# Tuning a nanobody against an RNase III domain

The target is the RNase III domain of ribonuclease 3 from Corynebacterium jeikeium, a member of an enzyme family that cuts double-stranded RNA.

Target sequence: DHAPLLEAWGVDLPDDLLRLALTHRSFANENGHLPNNERLEFLGDAVLGLAVAEQLYRQFPERAESDISKMRSGVVNMYALADVARRLGMGDYILLGRGEMLTGGKDKHSILADSVESMLGAIYLHHG

Starting nanobody (VHH): EVQLVESGGGLVQAGGSLRLSCVASGITLDLFVNAWYRQPPGNERDWVATIIYSLKVYADSVKGRFTVSRDNAKNTLYLQMNSLEPEDTATYYCWDALNKIWGQGTLVTVSS

Predicted complex (target, then binder):
């Protein structure tokens, strides 16, 4: 049941794409080498970078490139993205392998941050 | 404390246009994800459009007719609604994902 997550994000996505976005490689490897979210994360990193860069460009037209580049780094870093993931409640939806679950994977900064990027990749693919 | 206040709703004839505004007030807000939803009379709340930084996405039912935008200097989210149909009649709500808050809603009625 993913309805609460979709409402938190304010979007709609097909179940299969949403599941892919939430499938960490540890889960995929333990379950017949299913596709995992890494390619969506790759795409989502680009989507996020562009979306934030465009916003900074428009919002701060008198700032030098070096300034807005630093601002972008402050917004899209792993810790900032993990905070977003926690506020959206994403940790309970990420599919993790048993070892990763036992080490607290649903609360790890890298896994949480990657899940935000994979969601953005999925949103972009579906709605574009 | 952040509050979202919608405005711009009203009665409009089919084929007409309307622009909704949603002003965020209170504490400074870094708006990551904002969305418009609508609740037709007697029905569940339906997703309409979402803006994530500069990325804009739309429900199929409104693509090409509605445009979401955001003016960060004015802390305001907009929904431009064109070619309105009676099926667009609903209370429209704005949503802020990071603060998990809804506005109070603004009623749009599309006649005949």
């Amino acid at each position: 049941d993913h309805a609460p997550l979709l409402e938190a994000w304010g979007v709609d996505l097909p179940d299969d794409l949403l599941r892919l976005a939430l499938t960490h490689r540890s889960f995929a490897n333990e379950n017949g080498h299913l596709p995992n979210n890494e390619r969506l994360e790759f795409l989502g990193d680009a989507v996020l970078g562009l979306a934030v860069a465009e916003q900074l460009y428009r919002q701060f037209p008198e700032r030098a490139e070096s300034d807005i580049s630093k601002m972008r780094s402050g917004v899209v870093n792993m810790y900032a993205l993990a905070d977003v993931a926690r506020r959206l409640g994403m940790g309970d939806y990420i599919l993790l392998g048993r070892g990763e679950m036992l080490t607290g994977g649903k609360d790890k900064h890298s896994i949480l941050a990657d899940s935000v990027e994979s969601m953005l990749g999925a949103i972009y693919l579906h709605h574009g | 404390e952040v509050q979202l206040v919608e405005s711009g709703g009203g009665l409009v004839q089919a084929g007409g246009s309307l622009r909704l505004s949603c002003v965020a007030s209170g504490i400074t807000l870094d708006l990551f994800v904002n969305a418009w939803y609508r609740q037709p009379p007697g029905n569940e709340r339906d997703w309409v459009a979402t803006i994530i930084y500069s990325l804009k996405v739309y429900a199929d039912s409104v693509k090409g007719r509605f445009t979401v935008s955001r003016d960060n200097a004015k802390n305001t989210l907009y929904l431009q609604m064109n070619s309105l149909e009676p099926e667009d009649t609903a209370t429209y709500y704005c949503w802020d994902a990071l603060n998990k808050i809804w506005g109070q809603g603004t009623l749009v009625t599309v006649s005949s």

The site is mostly helical. It includes a hydrophobic patch (target L48, A51, V52, V75), polar E54 and Q55, the stretch from E7 to D12, and the regions around R87 and H127. Numbering is sequential along each chain, not an antibody scheme.

Every structure and outcome here is a model prediction, not an experimental result. Each variant is built on and compared with the template, the best design so far.

## 1. A97D

In this model, A97D appears to leave the binder much worse at binding the target. A97, in CDR3, only grazes target A8 and L88, and the aspartate variant has no reliable pose. A charge may be hard to accommodate beside these nonpolar residues.

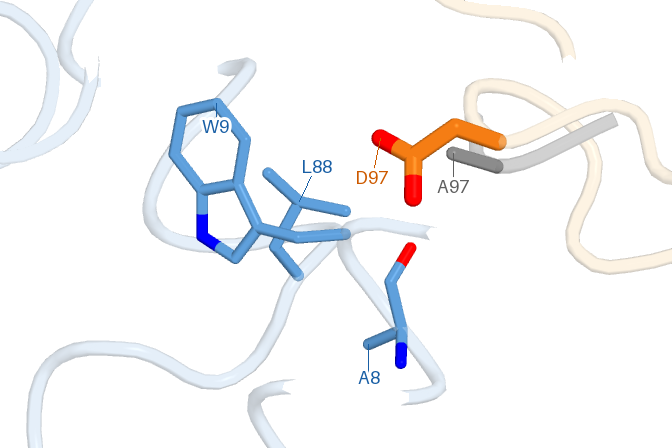
A97D laid onto the template's pose near target A8, W9 and L88, with the old side chain gray, the new one orange and target residues blue. These views use one predicted model apiece and draw its polar contacts as dashes; only those that persist from model to model count as bonds in the text.

## 2. V33S+V57L

V33S+V57L improves predicted binding. In CDR1, valine only brushes target W9, whereas serine hydrogen-bonds to its backbone. In CDR2, L57 keeps valine's contact with target H127 and adds V11 and I123, although binder T50 and I52 lose packing. Either mutation could be responsible, and both enter the template.

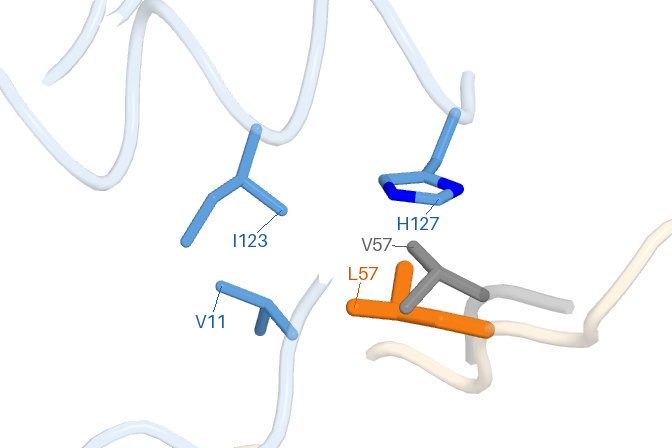
V57L beside target V11, I123 and H127.

## 3. Y53F+K100R

Introduce Y53F+K100R and what you get is a large decline in predicted binding. In CDR2, F53 stays on target L48, V52 and V75 but loses A51. In CDR3, arginine extends lysine's hydrogen bonding from the backbone of target R87 to that of L88. That gain comes with losses elsewhere, including binder N72's bond to target Q55.

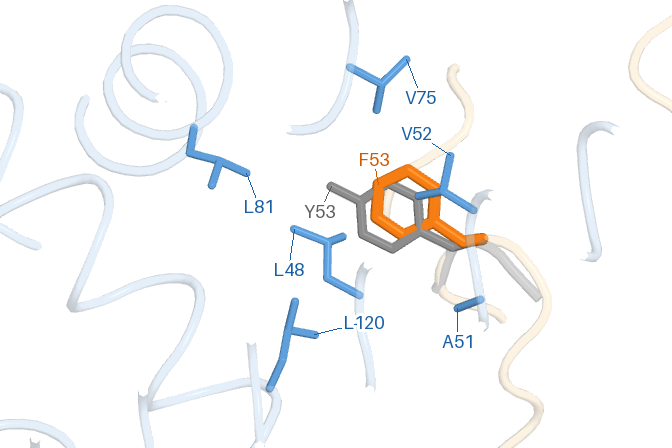
Y53F among target L48, A51, V52, V75, L81 and L120.

## 4. T28E+K100R

With T28E+K100R, affinity for the target will probably increase. Position 28, in CDR1, makes no lasting contact as either residue. R100 again bonds to the backbone of target R87 and L88, and also rests against L88. Arginine's broad guanidinium group suits neighboring carbonyls, but an indirect contribution from E28 remains possible. Both mutations are kept.

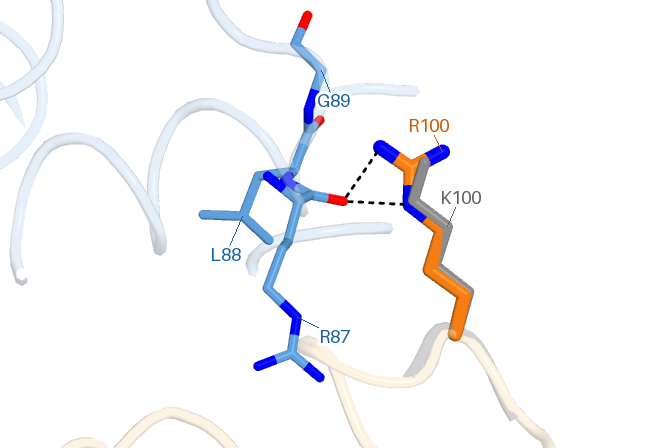
K100R beside target R87, L88 and G89.

## 5. L57V

With L57V, the binder is expected to bind more tightly. The restored valine gives up target V11 but holds I123 and H127. Binder T50 regains target V11, while binder A35 and I52 pick up G10 and W9, so the smaller residue may let its neighbors settle closer. This suggests V33S drove the gain in variant 2. V57 goes into the template.

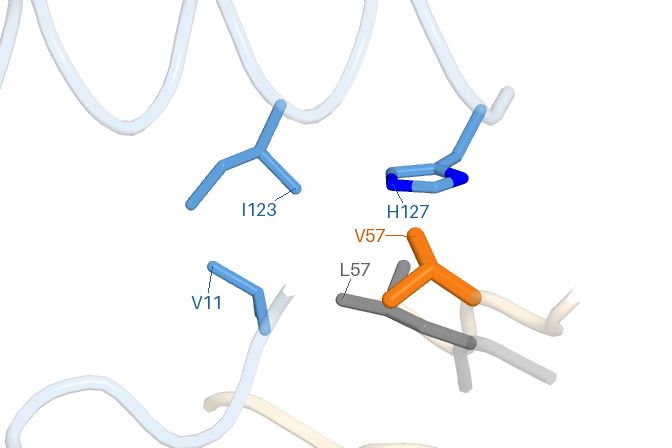
L57V beside target V11, I123 and H127.

## 6. S54A+A97L

S54A+A97L appears to leave the modelled binder much worse at binding. S54, in CDR2, hydrogen-bonds to target E54 and the backbone of A51; alanine keeps only the packing. L97 presses on target A8, W9 and L88, which alanine merely skims, and binder S33 loses its bond to W9. Lost bonds and crowding could both contribute.

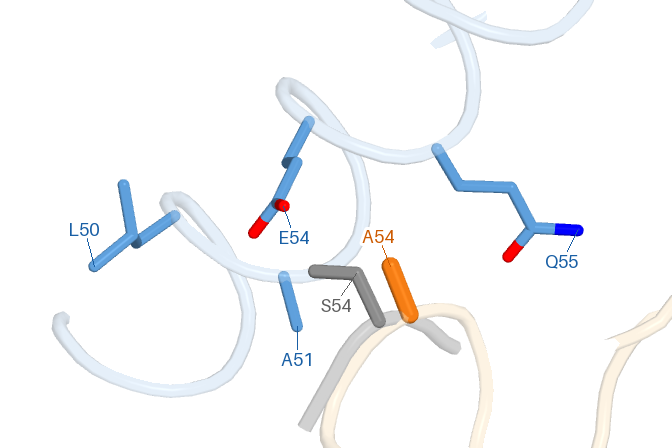
S54A beside target L50, A51, E54 and Q55.

## 7. S54K

S54K greatly weakens predicted binding, and no dependable pose emerges. Lysine might seem a natural partner for target E54, but it is probably too long for the spot where serine bonds to both that side chain and the helix backbone.

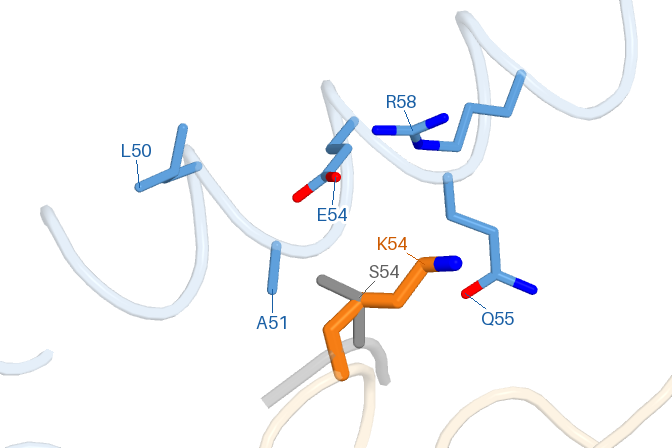
S54K near target L50, A51, E54, Q55 and R58.

## 8. S54Y+R100F

Introduce S54Y+R100F and predicted binding falls steeply. Y54 lies against target A51, V52 and Q55 without any of serine's hydrogen bonds. F100 cannot donate to the backbone of target R87 and L88, and makes no persistent contact. Two polar anchors go at once, so the blame cannot be divided.

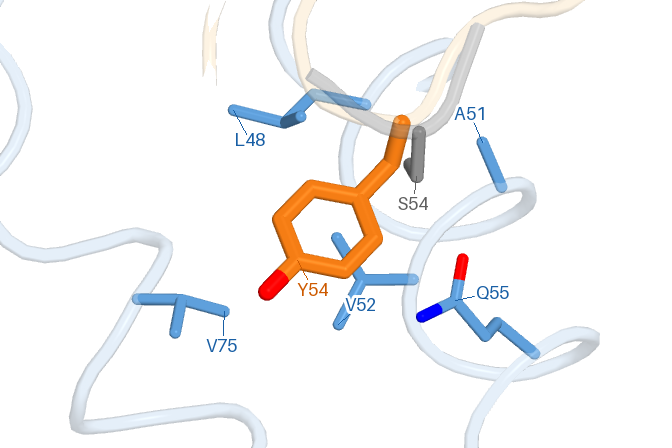
S54Y near target L48, A51, V52, Q55 and V75, with the old binder laid onto the new pose.

## 9. Y53K+A97L

With Y53K+A97L, affinity will probably drop sharply. The model cannot place this variant with confidence. Lysine replaces the ring covering target L48, A51, V52 and V75 with a charge, and leucine adds bulk near target W9. Either could plausibly disrupt the fit.

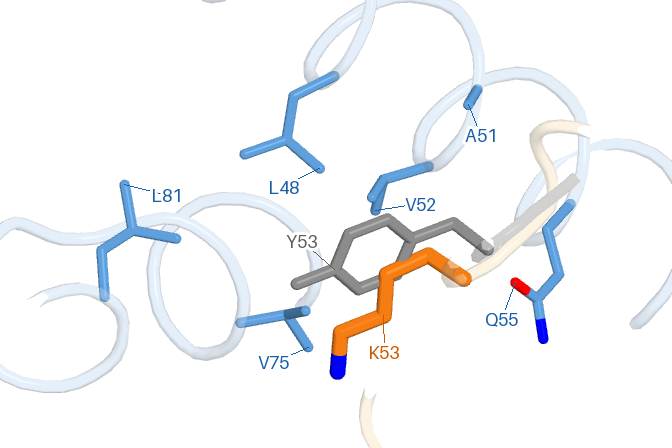
Y53K near target L48, A51, V52, Q55, V75 and L81.

## 10. Y53F+R100K

With Y53F+R100K, the binder is expected to bind less tightly. F53 touches the same target residues as tyrosine. K100 keeps the bond to target R87's backbone but loses the one to L88. That is the visible cost, though the missing tyrosine hydroxyl may matter too.

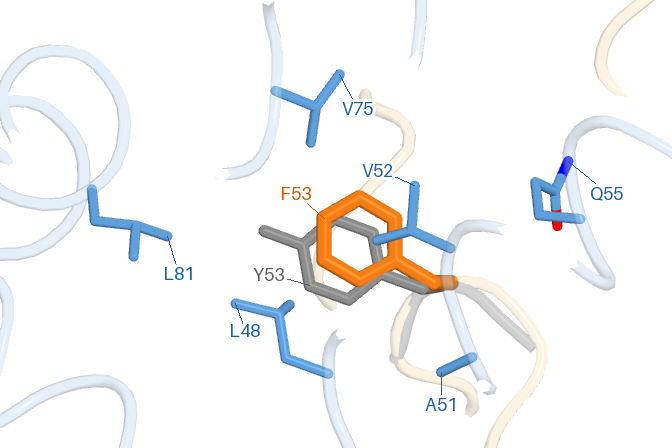
Y53F among target L48, A51, V52, Q55, V75 and L81.

## 11. A97F

In this model, A97F appears to make binding far worse. The ring trades alanine's light touch for firm contact with target A8, W9 and G10, but binder A35 and Y37 come off G10, and binder V57 off target I123. It seems to act as a wedge, gaining local contact at its neighbors' expense.

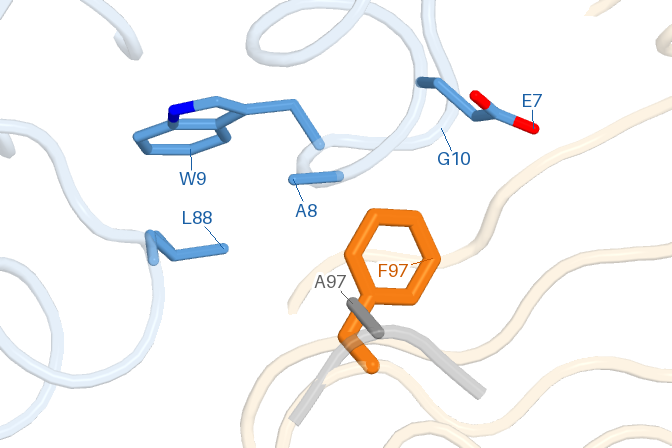
A97F beside target E7, A8, W9, G10 and L88.

## 12. L31I+V57K

L31I+V57K severely weakens predicted binding. In CDR1, I31 keeps leucine's contact with target Q55 and adds V75. K57 stays on target I123 but loses H127, while binder T50 and I52 shed hydrophobic contacts. A long, charged residue at this nonpolar spot is the likelier culprit, though it is not tested alone.

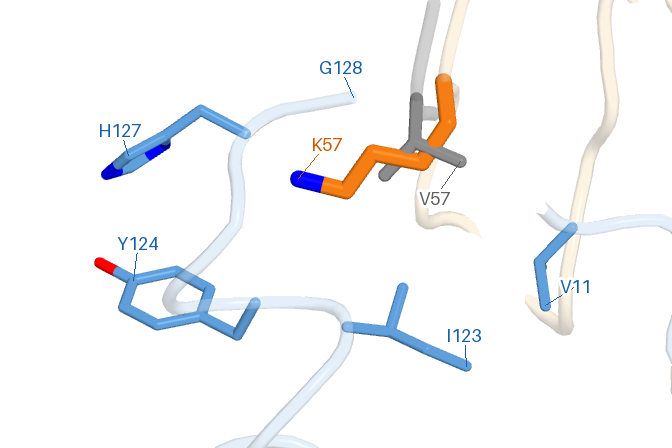
V57K near target V11, I123, Y124, H127 and G128.

## 13. Y53F

Introduce Y53F alone and you get a decline in predicted binding. Both rings sit on target L48, A51, V52 and V75, so the contacts do not explain the preference for the hydroxyl. This mutation could also account for the decline in variant 10, leaving the cost of R100K uncertain.

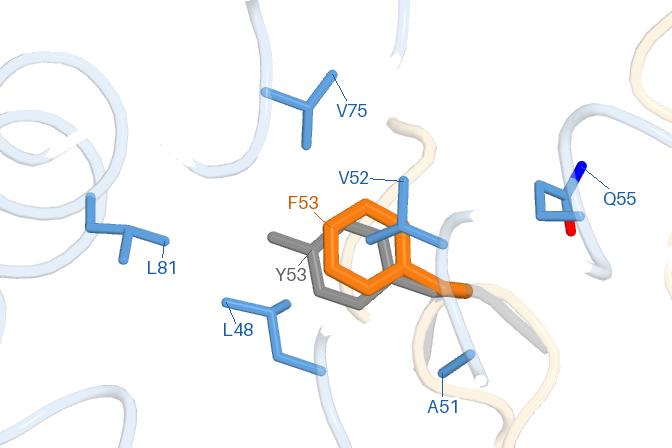
Y53F among target L48, A51, V52, Q55, V75 and L81.

## 14. I52M+Y58L

With I52M+Y58L, both in CDR2, affinity will probably decrease. Methionine keeps isoleucine's contact with target W9 but swaps L120 for I123. L58 only brushes target H127, where Y58 makes a hydrogen bond through its own backbone. Leucine has the same backbone atoms, so the loss suggests a local shift, which either mutation might cause.

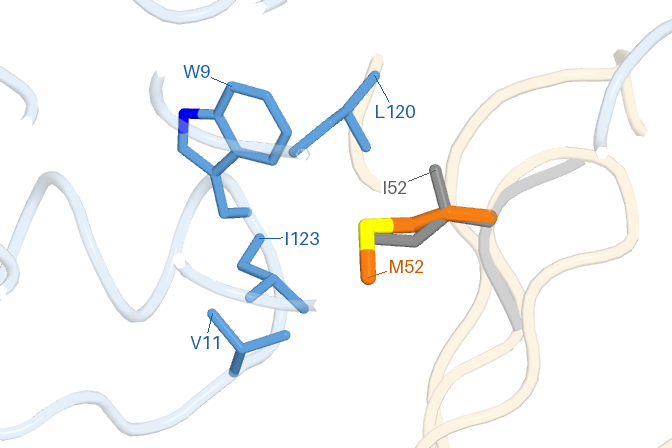
I52M among target W9, V11, L120 and I123.

## 15. Y53F+K56P

With Y53F+K56P, the binder is expected to bind far less tightly. F53 keeps target L48 but moves from A51, V52 and V75 to L81 and V116. Binder S54 loses its bonds to target E54 and the A51 backbone, and gains one to Q55. Position 56 has no stable contact either way, but the drop exceeds that of Y53F alone, suggesting proline reshapes CDR2.

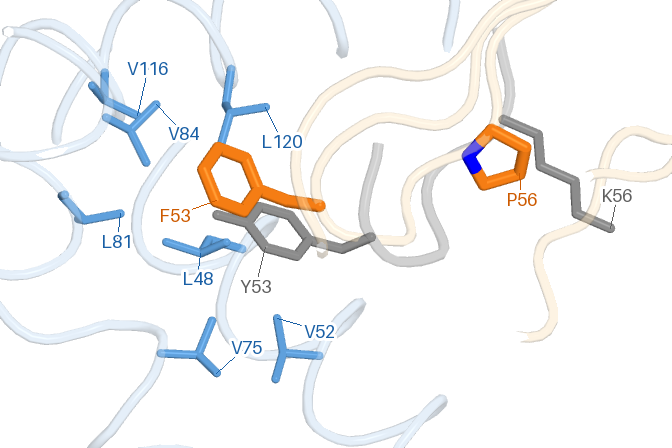
Y53F+K56P with target L48, V52, V75, L81, V84, V116 and L120.

## 16. L55K+A97L

L55K+A97L appears to leave the modelled binder far worse at binding, with no trustworthy pose. L55, in CDR2, sits loosely by target V47, A51, I123 and Y124, an unpromising home for a charge. Still, A97L accompanies large declines in variants 6 and 9, so lysine may not be the cause.

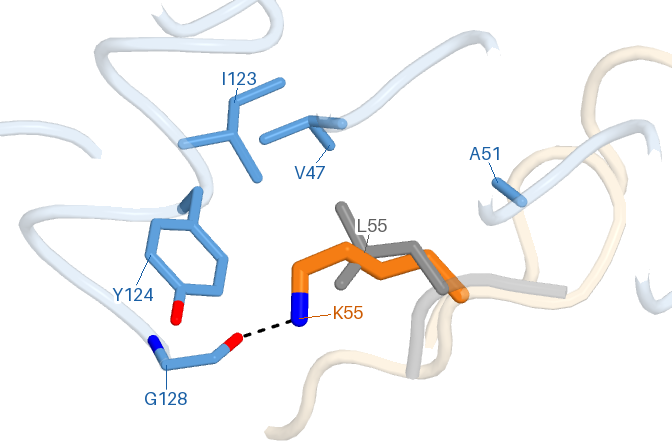
L55K near target V47, A51, I123, Y124 and G128.

## 17. Y53F+L55I

Y53F+L55I strongly weakens predicted binding. Although both swaps look conservative, the model finds no convincing pose on the hydrophobic patch. Y53F alone costs less, so isoleucine's branching next to the backbone may disturb CDR2, at least in this combination.

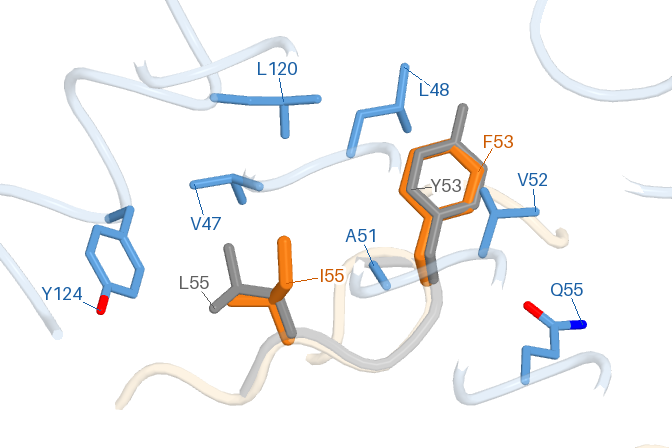
Y53F+L55I near target V47, L48, A51, V52, Q55, L120 and Y124.

## 18. T50M+R100L

Introduce T50M+R100L and the prediction is a large decline in binding. In CDR2, methionine keeps target G10 and V11 and reaches I123, but loses threonine's hydrogen bond to the G10 backbone. L100 merely grazes target R87 and forms none of arginine's bonds. Extra hydrophobic contact apparently cannot offset these combined losses.

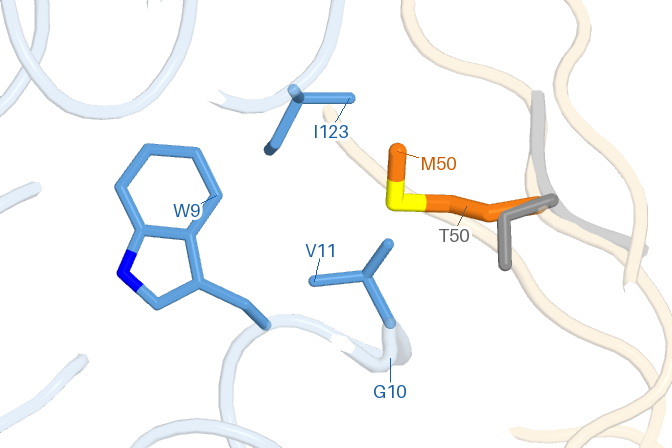
T50M beside target W9, G10, V11 and I123.

## What this target wants

The best design is variant 5, which differs from the start by T28E+V33S+K100R. It has a confidently modelled interface and is predicted to bind far better than the starting nanobody.

Final sequence: EVQLVESGGGLVQAGGSLRLSCVASGIELDLFSNAWYRQPPGNERDWVATIIYSLKVYADSVKGRFTVSRDNAKNTLYLQMNSLEPEDTATYYCWDALNRIWGQGTLVTVSS

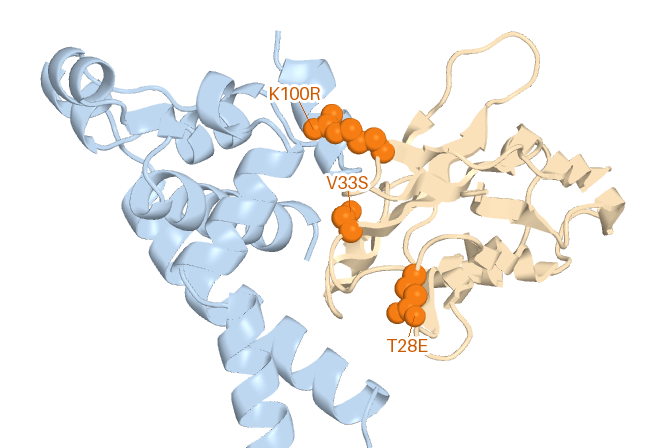
The final complex, with the target pale blue, the binder pale orange and side chains that differ from the start as orange spheres.

The predictions favor hydrogen bonds to the target's exposed backbone: binder S33 to W9, T50 to G10, S54 to A51 (plus the E54 side chain), and R100 to R87 and L88. Small hydroxyl residues suit the first three positions and arginine the last, though much of that evidence comes from paired mutations.

For packing, they favor tyrosine at binder 53 on the hydrophobic patch, compact valine at 57 against target I123 and H127, and keeping binder I52 and L55. Binder F32, W47, W95 and L98 also contribute contacts but are never varied.

The things to avoid, on these predictions, are bulk or charge at binder 54 and 97, and probably lysine at 53, 55 or 57 and proline at 56. Added packing tends not to pay when it displaces neighbors or replaces a hydrogen bond.